# Side-chain swaps in a minibinder against YafP

Our target is the putative N-acetyltransferase YafP, from Planctomycetota.

Target sequence: MTLLLRKALPDEAEALWLLFYNTIHNVNRRDYSAEQTAAWAPAEMDPAAWRRRIAGMDPYVCLDSAAANGSSGQSPAIVGYAGMTATENAGYIDHFYVHHQWQGQGVGKLLYQQLEADAVRLQLSELTSDVSITARPFFESRGFQVVTPQQVERAGVILANFRMKKRLPADR

Starting binder, a 77-residue minibinder: GVDFKGMTEEELRKFMEKLKQAVKEGKLKGGDPEFIKIVAKMKNFLVENPKLQHIVDKYKKEMIKPSSDVLYLFSFV

Here is the predicted structure of the unmutated complex.
């Protein structure tokens, strides 16, 4: 297994949808009901809206160069993706997903290290995110703390998550 | 860019109404980089102003219709 990072390509949006969908329905299902995961990642999606969302986020993808992706069997598999939107003094981590078959193998750590490196380069003072019950232990292990537990509504369904923050060192 | 710092409840309601109207008129679309940044700034503002969350939630529900292209704008990880 050899993991590589690069920015997502425009034609990869559907692959990222499948990763997002399968992670929520196979991993987050540990902490969320079927109704909640269906509200979070519905079976039907608007491809144009999803493409715009991915393009606007401009995420990193993590590739496993030893694994096949798609029917060709020659392309590296996309095994995770993550994006951050910089504001004046904080980076908001918008999406952060690891393929359900690559859990616990360093993909999340690699993606997070890149986002923090970007935040340091941009001289941001903190990172923030709205983090699922499932992802909370990972973000805590990266030094995030819960600021506020939250109840959010999607399609009439209530899902719990956590607003989390990590202060970045000022003298970098 | 919008600056939420020090915004009163009344100012937030007025901003959210303008945002809702812009979405309704098609002037803002889900995925627009400026809209994504506005939402990120708003989320950071609400960390320090939790009493105002219910205002944003009200307008968010009105903007996120089943067929709306803003469906994933207010997502989380």
């Amino acid at each position: 297994m050899t993991l590589l990072l690069r920015k997502a390509l425009p034609d990869e949006a559907e692959a990222l949808w499948l990763l997002f969908y399968n992670t929520i329905h196979n991993v987050n299902r540990r902490d969320y009901s079927a109704e909640q995961t269906a509200a979070w990642a519905p079976a039907e999606m608007d491809p144009a809206a999803w493409r715009r969302r991915i393009a606007g986020m401009d995420p990193y993808v993590c590739l496993d160069s030893a694994a096949a992706n798609g029917s060709s069997g020659q392309s590296p598999a996309i095994v995770g993706y993550a994006g951050m939107t910089a504001t004046e003094n904080a980076g908001y981590i918008d999406h952060f997903y690891v393929h359900h078959q690559w859990q616990g193998q360093g993909v999340g750590k690699l993606l997070y290290q890149q986002l923090e490196a970007d935040a340091v380069r941009l001289q941001l003072s903190e990172l923030t995110s709205d983090v699922s019950i499932t992802a909370r232990p990972f973000f805590e292990s990266r030094g995030f703390q819960v600021v506020t537990p939250q109840q959010v509504e999607r399609a009439g369904v209530i899902l719990a998550n956590f607003r989390m923050k990590k202060r970045l060192p000022a003298d970098r | 860019g919008v600056d939420f710092k020090g915004m009163t409840e009344e100012e937030l309601r007025k901003f959210m109404e303008k945002l809702k109207q812009a979405v309704k008129e098609g002037k803002l679309k889900g995925g627009d980089p400026e809209f994504i940044k506005i939402v990120a700034k708003m989320k950071n503002f609400l960390v320090e102003n939790p009493k105002l969350q219910h205002i944003v939630d009200k307008y968010k529900k009105e903007m996120i219709k089943p067929s709306s292209d803003v469906l994933y704008l207010f997502s989380f990880v």

Every effect you will meet here is judged from a computed structure, so neither structures nor outcomes are measurements.

## K29L

Here is the prediction for K29L: binding is flat. The binder's K29 sits in a loop with no steady target contact, and leucine only grazes the target's R52. There seems little to gain or lose, and the starting design remains the current lead.

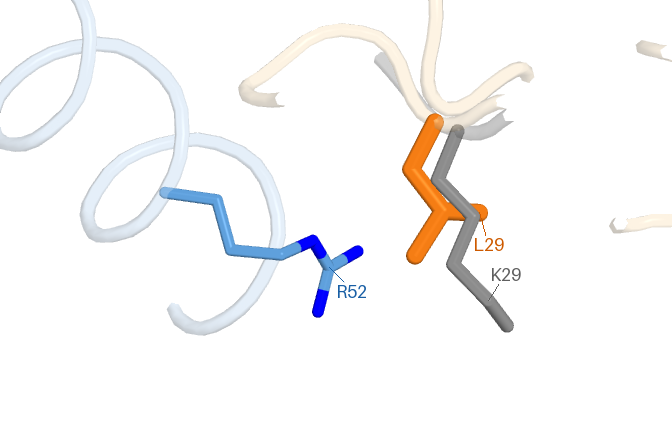
K29L beside the target's R52, with the old side chain gray, the new one orange and target residues blue. In every panel, a dashed line is a polar contact in that particular model; the discussion ignores those that don't recur across predictions.

## K37R, L71A and Y72R

We can annotate K37R, L71A and Y72R as probably a far worse binder. The model cannot place this variant with confidence. In the current lead, K37 on helix 2 brushes the target's T85 and A86, while L71 on helix 4 makes a backbone hydrogen bond with the target's R154. The binder's Y72 rests against the target's W17, W50 and R53. Trading that ring for a positive charge beside an arginine is a plausible culprit, though we cannot separate the three swaps.

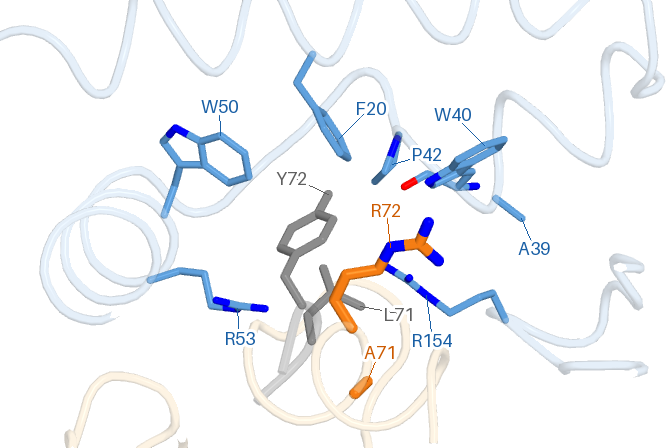
Y72R and L71A laid onto the earlier pose, with target residues including W40, W50, R53 and R154.

## I36R and E48A

There is reason to expect that I36R with E48A makes binding weaker. No reliable pose emerges. Both swaps are on helix 2, where I36 lies against the target's G56 and E48 forms a salt bridge with its K165. Arginine brings length and charge to a close contact, and alanine cannot form the bridge. Either could matter.

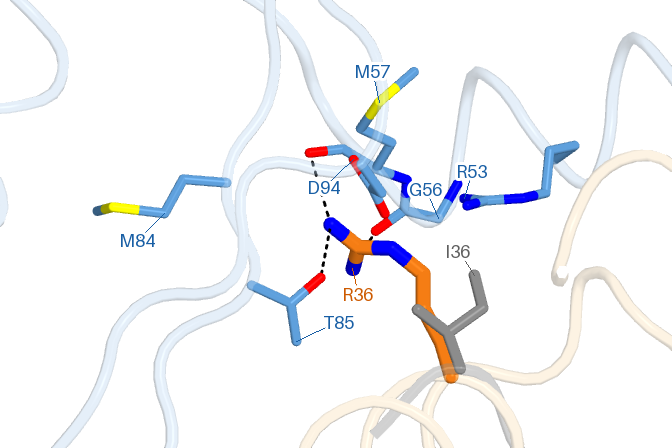
I36R with target residues including R53, G56, M57 and T85.

## V77Q

When you put V77Q into the binder, predicted affinity falls sharply. The placement becomes uncertain too. V77, the binder's C-terminal residue, nestles among the target's H95, F96, V131 and F139, and its backbone hydrogen-bonds to that of the target's D130 and S132. Glutamine is longer and polar, so it probably fits this largely hydrophobic pocket poorly and may pull the backbone out of line.

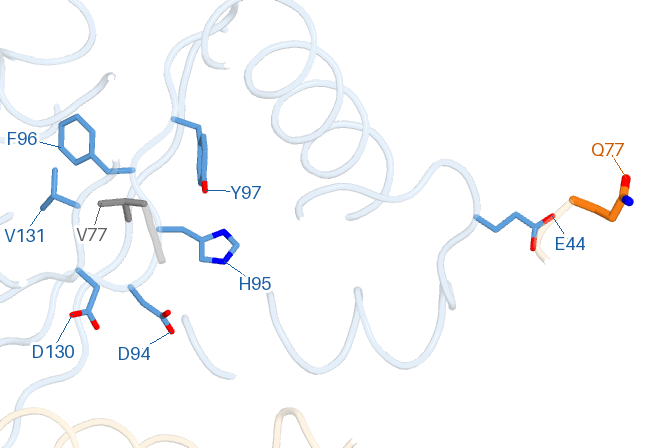
V77Q laid onto the earlier pose, with target residues including H95, F96, D130 and V131.

## A40F, F74E and F76Q

If A40F, F74E and F76Q are introduced, binding is expected to weaken greatly. We get no dependable pose. The binder's small A40 sits against the target's T85, and F74 only skims its R154. The binder's F76, in the terminal loop, is surrounded by the target's W40, D130, S132, V152, L159 and N161. We may be crowding one site while stripping a hydrophobic anchor from another.

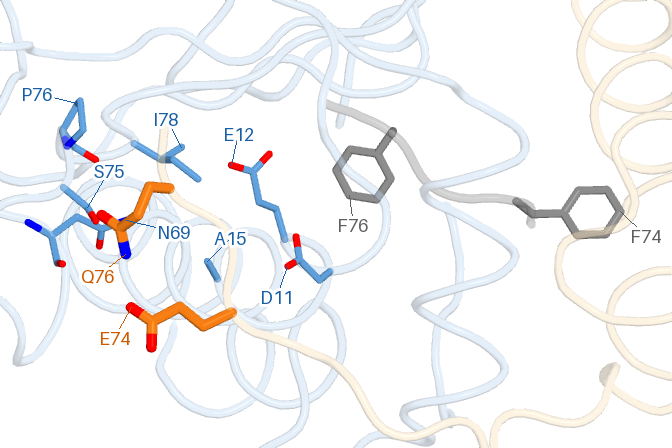
F76Q and F74E laid onto the earlier pose, with target residues including D11, E12, A15 and I78.

## L46Q, L71K and F76M

With L46Q, L71K and F76M installed, the binder is predicted to be far inferior. The model settles on no clear pose. L46 on helix 2 has only a glancing contact with the target's R163. Lysine at 71 would put a positive charge near the target's R154, and methionine at 76 stays hydrophobic but gives up the flat ring. Repulsion and poorer fit are both possible explanations.

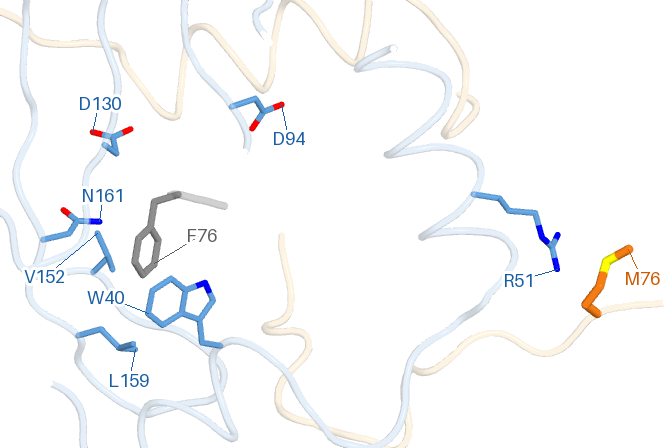
F76M laid onto the earlier pose, with target residues including W40, V152, L159 and N161.

## I36Y and K61Q

For I36Y with K61Q, the computed call is that binding is down. The pose is again unreliable. Tyrosine needs more room than isoleucine beside the target's G56. On helix 3, the binder's K61 forms a salt bridge with the target's E153, which neutral glutamine cannot keep. We cannot tell which costs more.

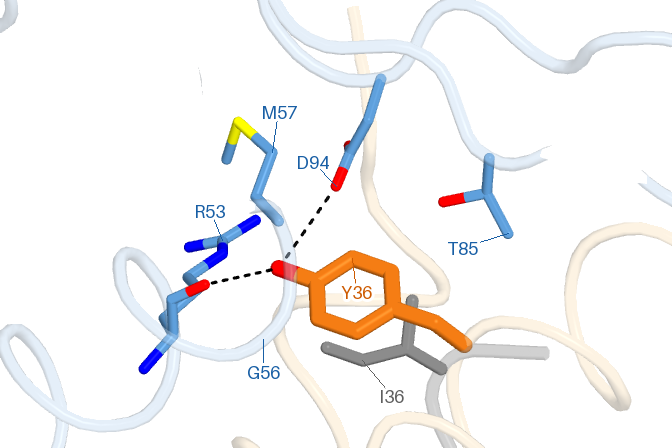
I36Y with the target's R53, G56, M57, T85 and D94.

## K37D and A40E

Our note on K37D with A40E reads: predicted to be a much worse binder. No trustworthy placement comes out. These swaps put two acids on helix 2, facing the target's T85 and A86. Lysine was hardly engaged, so I suspect the larger, charged side chain at 40, although the pair does not isolate it.

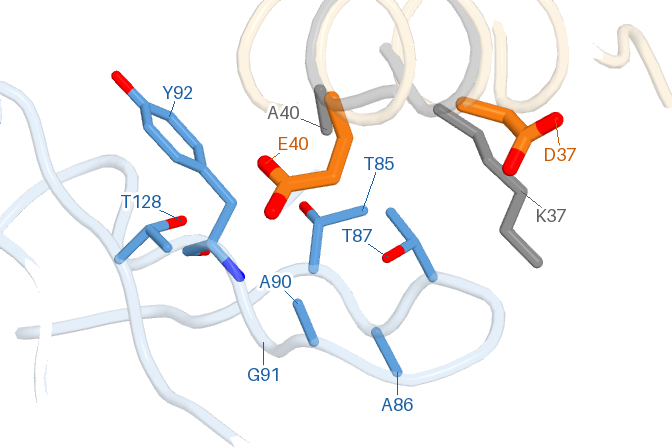
A40E and K37D laid onto the earlier pose, with target residues including T85, A86, T87 and Y92.

## S75Q, F76I and V77R

We have reason to expect that S75Q, F76I and V77R make binding far weaker. This variant also lacks a convincing pose. The binder's S75 hydrogen-bonds to the target's H95, and glutamine changes that reach. Isoleucine removes the ring at 76, and arginine brings a long, charged side chain to the valine's pocket. The tail probably no longer fits, and we are still on the starting design.

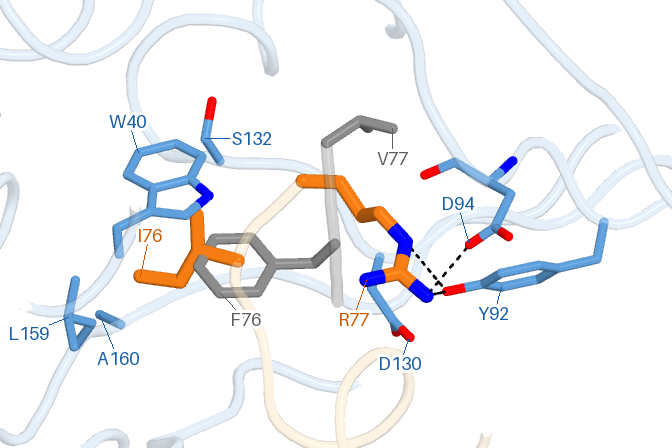
V77R and F76I with target residues including W40, D94, D130, S132 and L159.

## P66L

Put P66L into the binder, and predicted affinity rises. Yet neither proline nor leucine at this helix 3 position holds a steady target contact. Elsewhere, the binder's K29 settles against the target's R52, and its Y72 gains a hydrogen bond to the backbone of the target's D46. The binder's Q53 loses its bond to the target's R163. Removing proline may free the backbone to seat helix 4 differently, but that is an inference. This variant becomes the current lead.

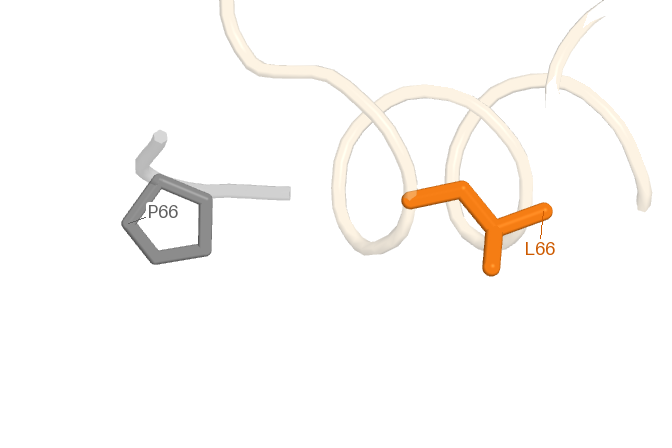
P66L with the old binder laid onto the new pose and no target residue close enough to draw.

## P33N

If P33N goes in, the model expects binding to weaken. On helix 2, proline just brushes the target's G56, whereas asparagine hydrogen-bonds to its backbone. Meanwhile, the binder's Y72 loses its bond to the target's D46. The new bond apparently does not pay for that loss, or perhaps for the lost rigidity of proline. We keep P33.

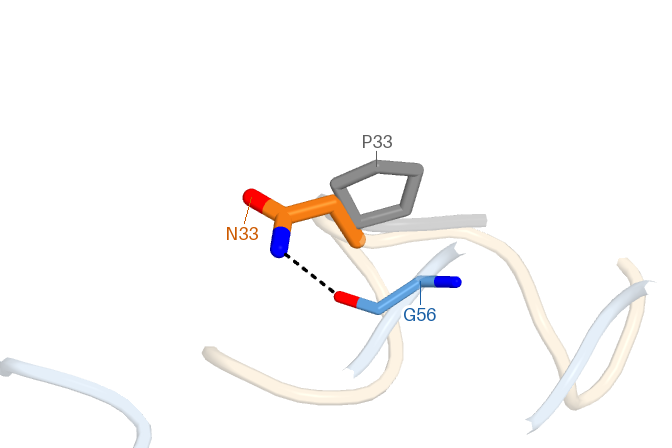
P33N beside the target's G56.

## N44F, L71Q and S75D

With N44F, L71Q and S75D in place, we have a superior binder by prediction. On helix 2, N44 gives up a hydrogen bond to the target's T128, and phenylalanine instead lies against T128 and A90. Glutamine at 71 leans on the target's R154, as leucine does in the current lead.

Now look at position 75. Aspartate keeps serine's hydrogen bond to the target's H95, adds packing with its F20 and H95, and forms a salt bridge with its R154. That charge pairing is an attractive explanation, but the credit belongs to the group. A few contacts elsewhere drop away, and the binder's Q53 regains its bond to the target's R163. All three swaps join the current lead.

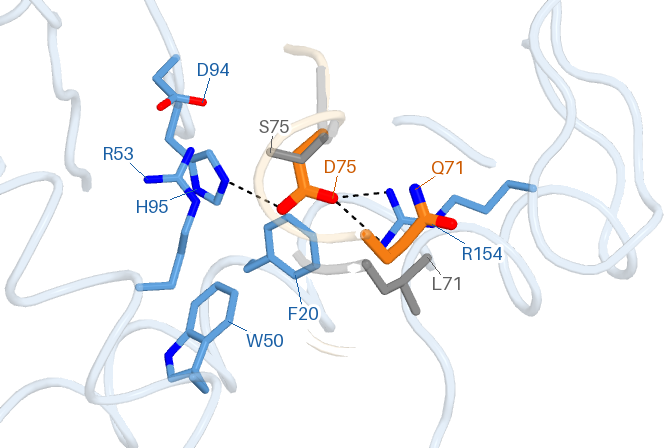
S75D and L71Q with target residues including F20, H95 and R154.

## I36Y and Q71A

Here is the forecast for I36Y with Q71A: binding is far down. The binder's I36 touches the target's G56 and T85. Tyrosine keeps both and adds packing and hydrogen bonds with the target's R53, while alanine at 71 all but loses the target's R154. The lost support may matter, or the ring may bring strain that a contact does not reveal. We take neither swap.

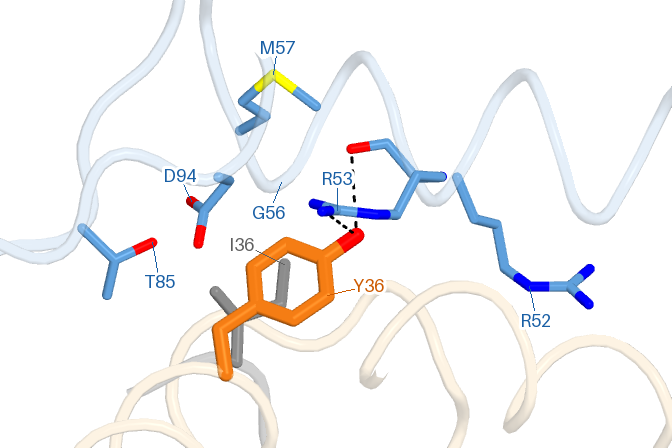
I36Y with target residues including R53, G56 and T85.

## E48D and D69E

We can label E48D with D69E as probably a better binder. By now, the binder's E48 has no steady target contact, and neither does its replacement. On helix 4, glutamate at 69 keeps the salt bridge with the target's R52 and adds packing against its A49. The extra methylene may give a more comfortable reach, though we never see it alone. This variant is now the current lead.

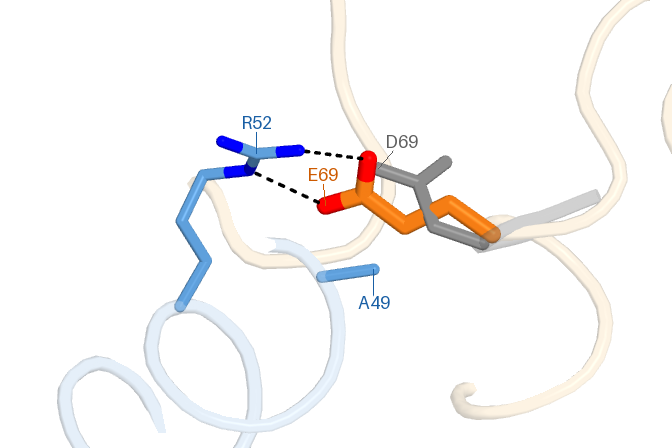
D69E with the target's A49 and R52.

## V77L

There are grounds to expect that V77L makes binding much weaker. Just one added carbon leaves the model unsure of the pose. Leucine is hydrophobic, like valine, but it reaches farther and branches later. Together with the glutamine and arginine variants, this suggests that the pocket lined by the target's H95, F96, V131 and F139 selects for size and shape. Valine stays.

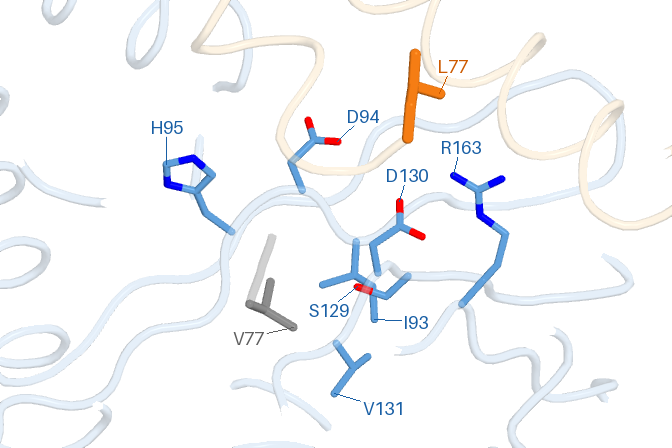
V77L laid onto the earlier pose, with target residues including H95, D130 and V131.

## E69D, Q71L and D75S

When you put E69D, Q71L and D75S back into the binder, predicted affinity drops steeply. Aspartate at 69 keeps the contacts with the target's A49 and R52, so packing on A49 does not require glutamate. Leucine at 71 scarcely reaches the target's R154. Serine at 75 retains the hydrogen bond to the target's H95, but loses the packing and the salt bridge.

Elsewhere, the binder's K43 pairs with the target's D130 and its Y72 meets the target's W17, apparently without compensating. The likeliest cost is the loosened hold on R154, and the current lead stands.

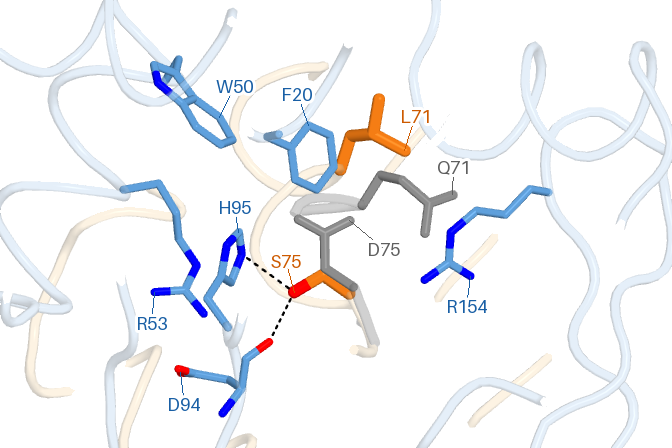
D75S and Q71L with target residues including F20, H95 and R154.

## A40Y

If A40Y is introduced, binding is predicted to weaken greatly. Alanine touches the target's T85, while tyrosine spreads across its T85, T87, A90, G91 and Y92, and the binder's K43 gains a salt bridge with the target's D130. These added contacts do not explain the decline. Still, this is a lone swap, and both earlier variants with larger residues here also fare badly. I infer that helix 2 needs to lie close at this spot, so alanine stays.

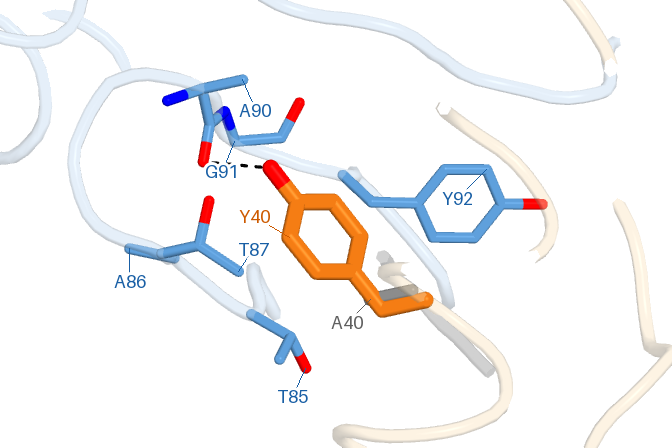
A40Y with target residues including T85, T87, A90, G91 and Y92.

## What this target wants

The best design carries N44F, E48D, P66L, D69E, L71Q and S75D. It has a confidently modelled interface and is predicted to bind far better than the start.

Final binder: GVDFKGMTEEELRKFMEKLKQAVKEGKLKGGDPEFIKIVAKMKFFLVDNPKLQHIVDKYKKEMIKLSSEVQYLFDFV

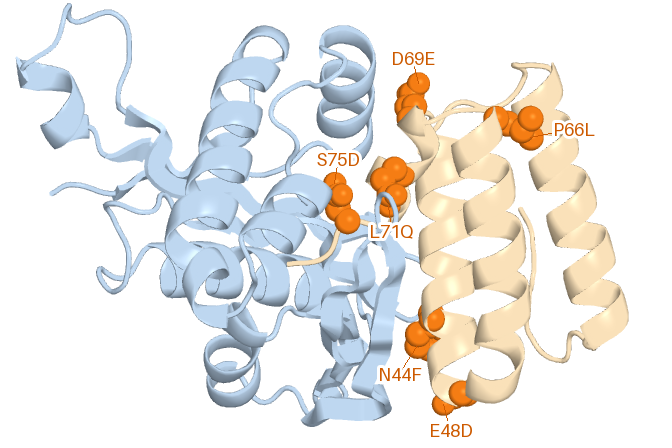
The whole final complex, with the target pale blue, the binder pale orange and side chains that differ from the start as orange spheres.

The predictions favor a closely fitted tail, with valine at 77 in the pocket beside the target's F96 and F139, and phenylalanine at 76 against its W40 and L159. They also favor D75 and Q71 on the binder to engage the target's R154, Y72 against the target's W50 and R53, and an acid at 69 facing its R52.

On helix 2, the favored design has alanine at 40, isoleucine at 36, proline at 33 and phenylalanine at 44, which ends up against the target's A90 and E126. On helix 3, it keeps K61 paired with the target's E153, and leucine beats proline at 66 without a steady contact of its own. Apart from positions 33, 40, 66 and 77, these preferences come from grouped swaps and are less certain.

The predictions argue against enlarging 40 or 77, removing the rings at 72 and 76, or loosening the hold on the target's R154. And as P33N and A40Y show, a new contact need not mean stronger predicted binding.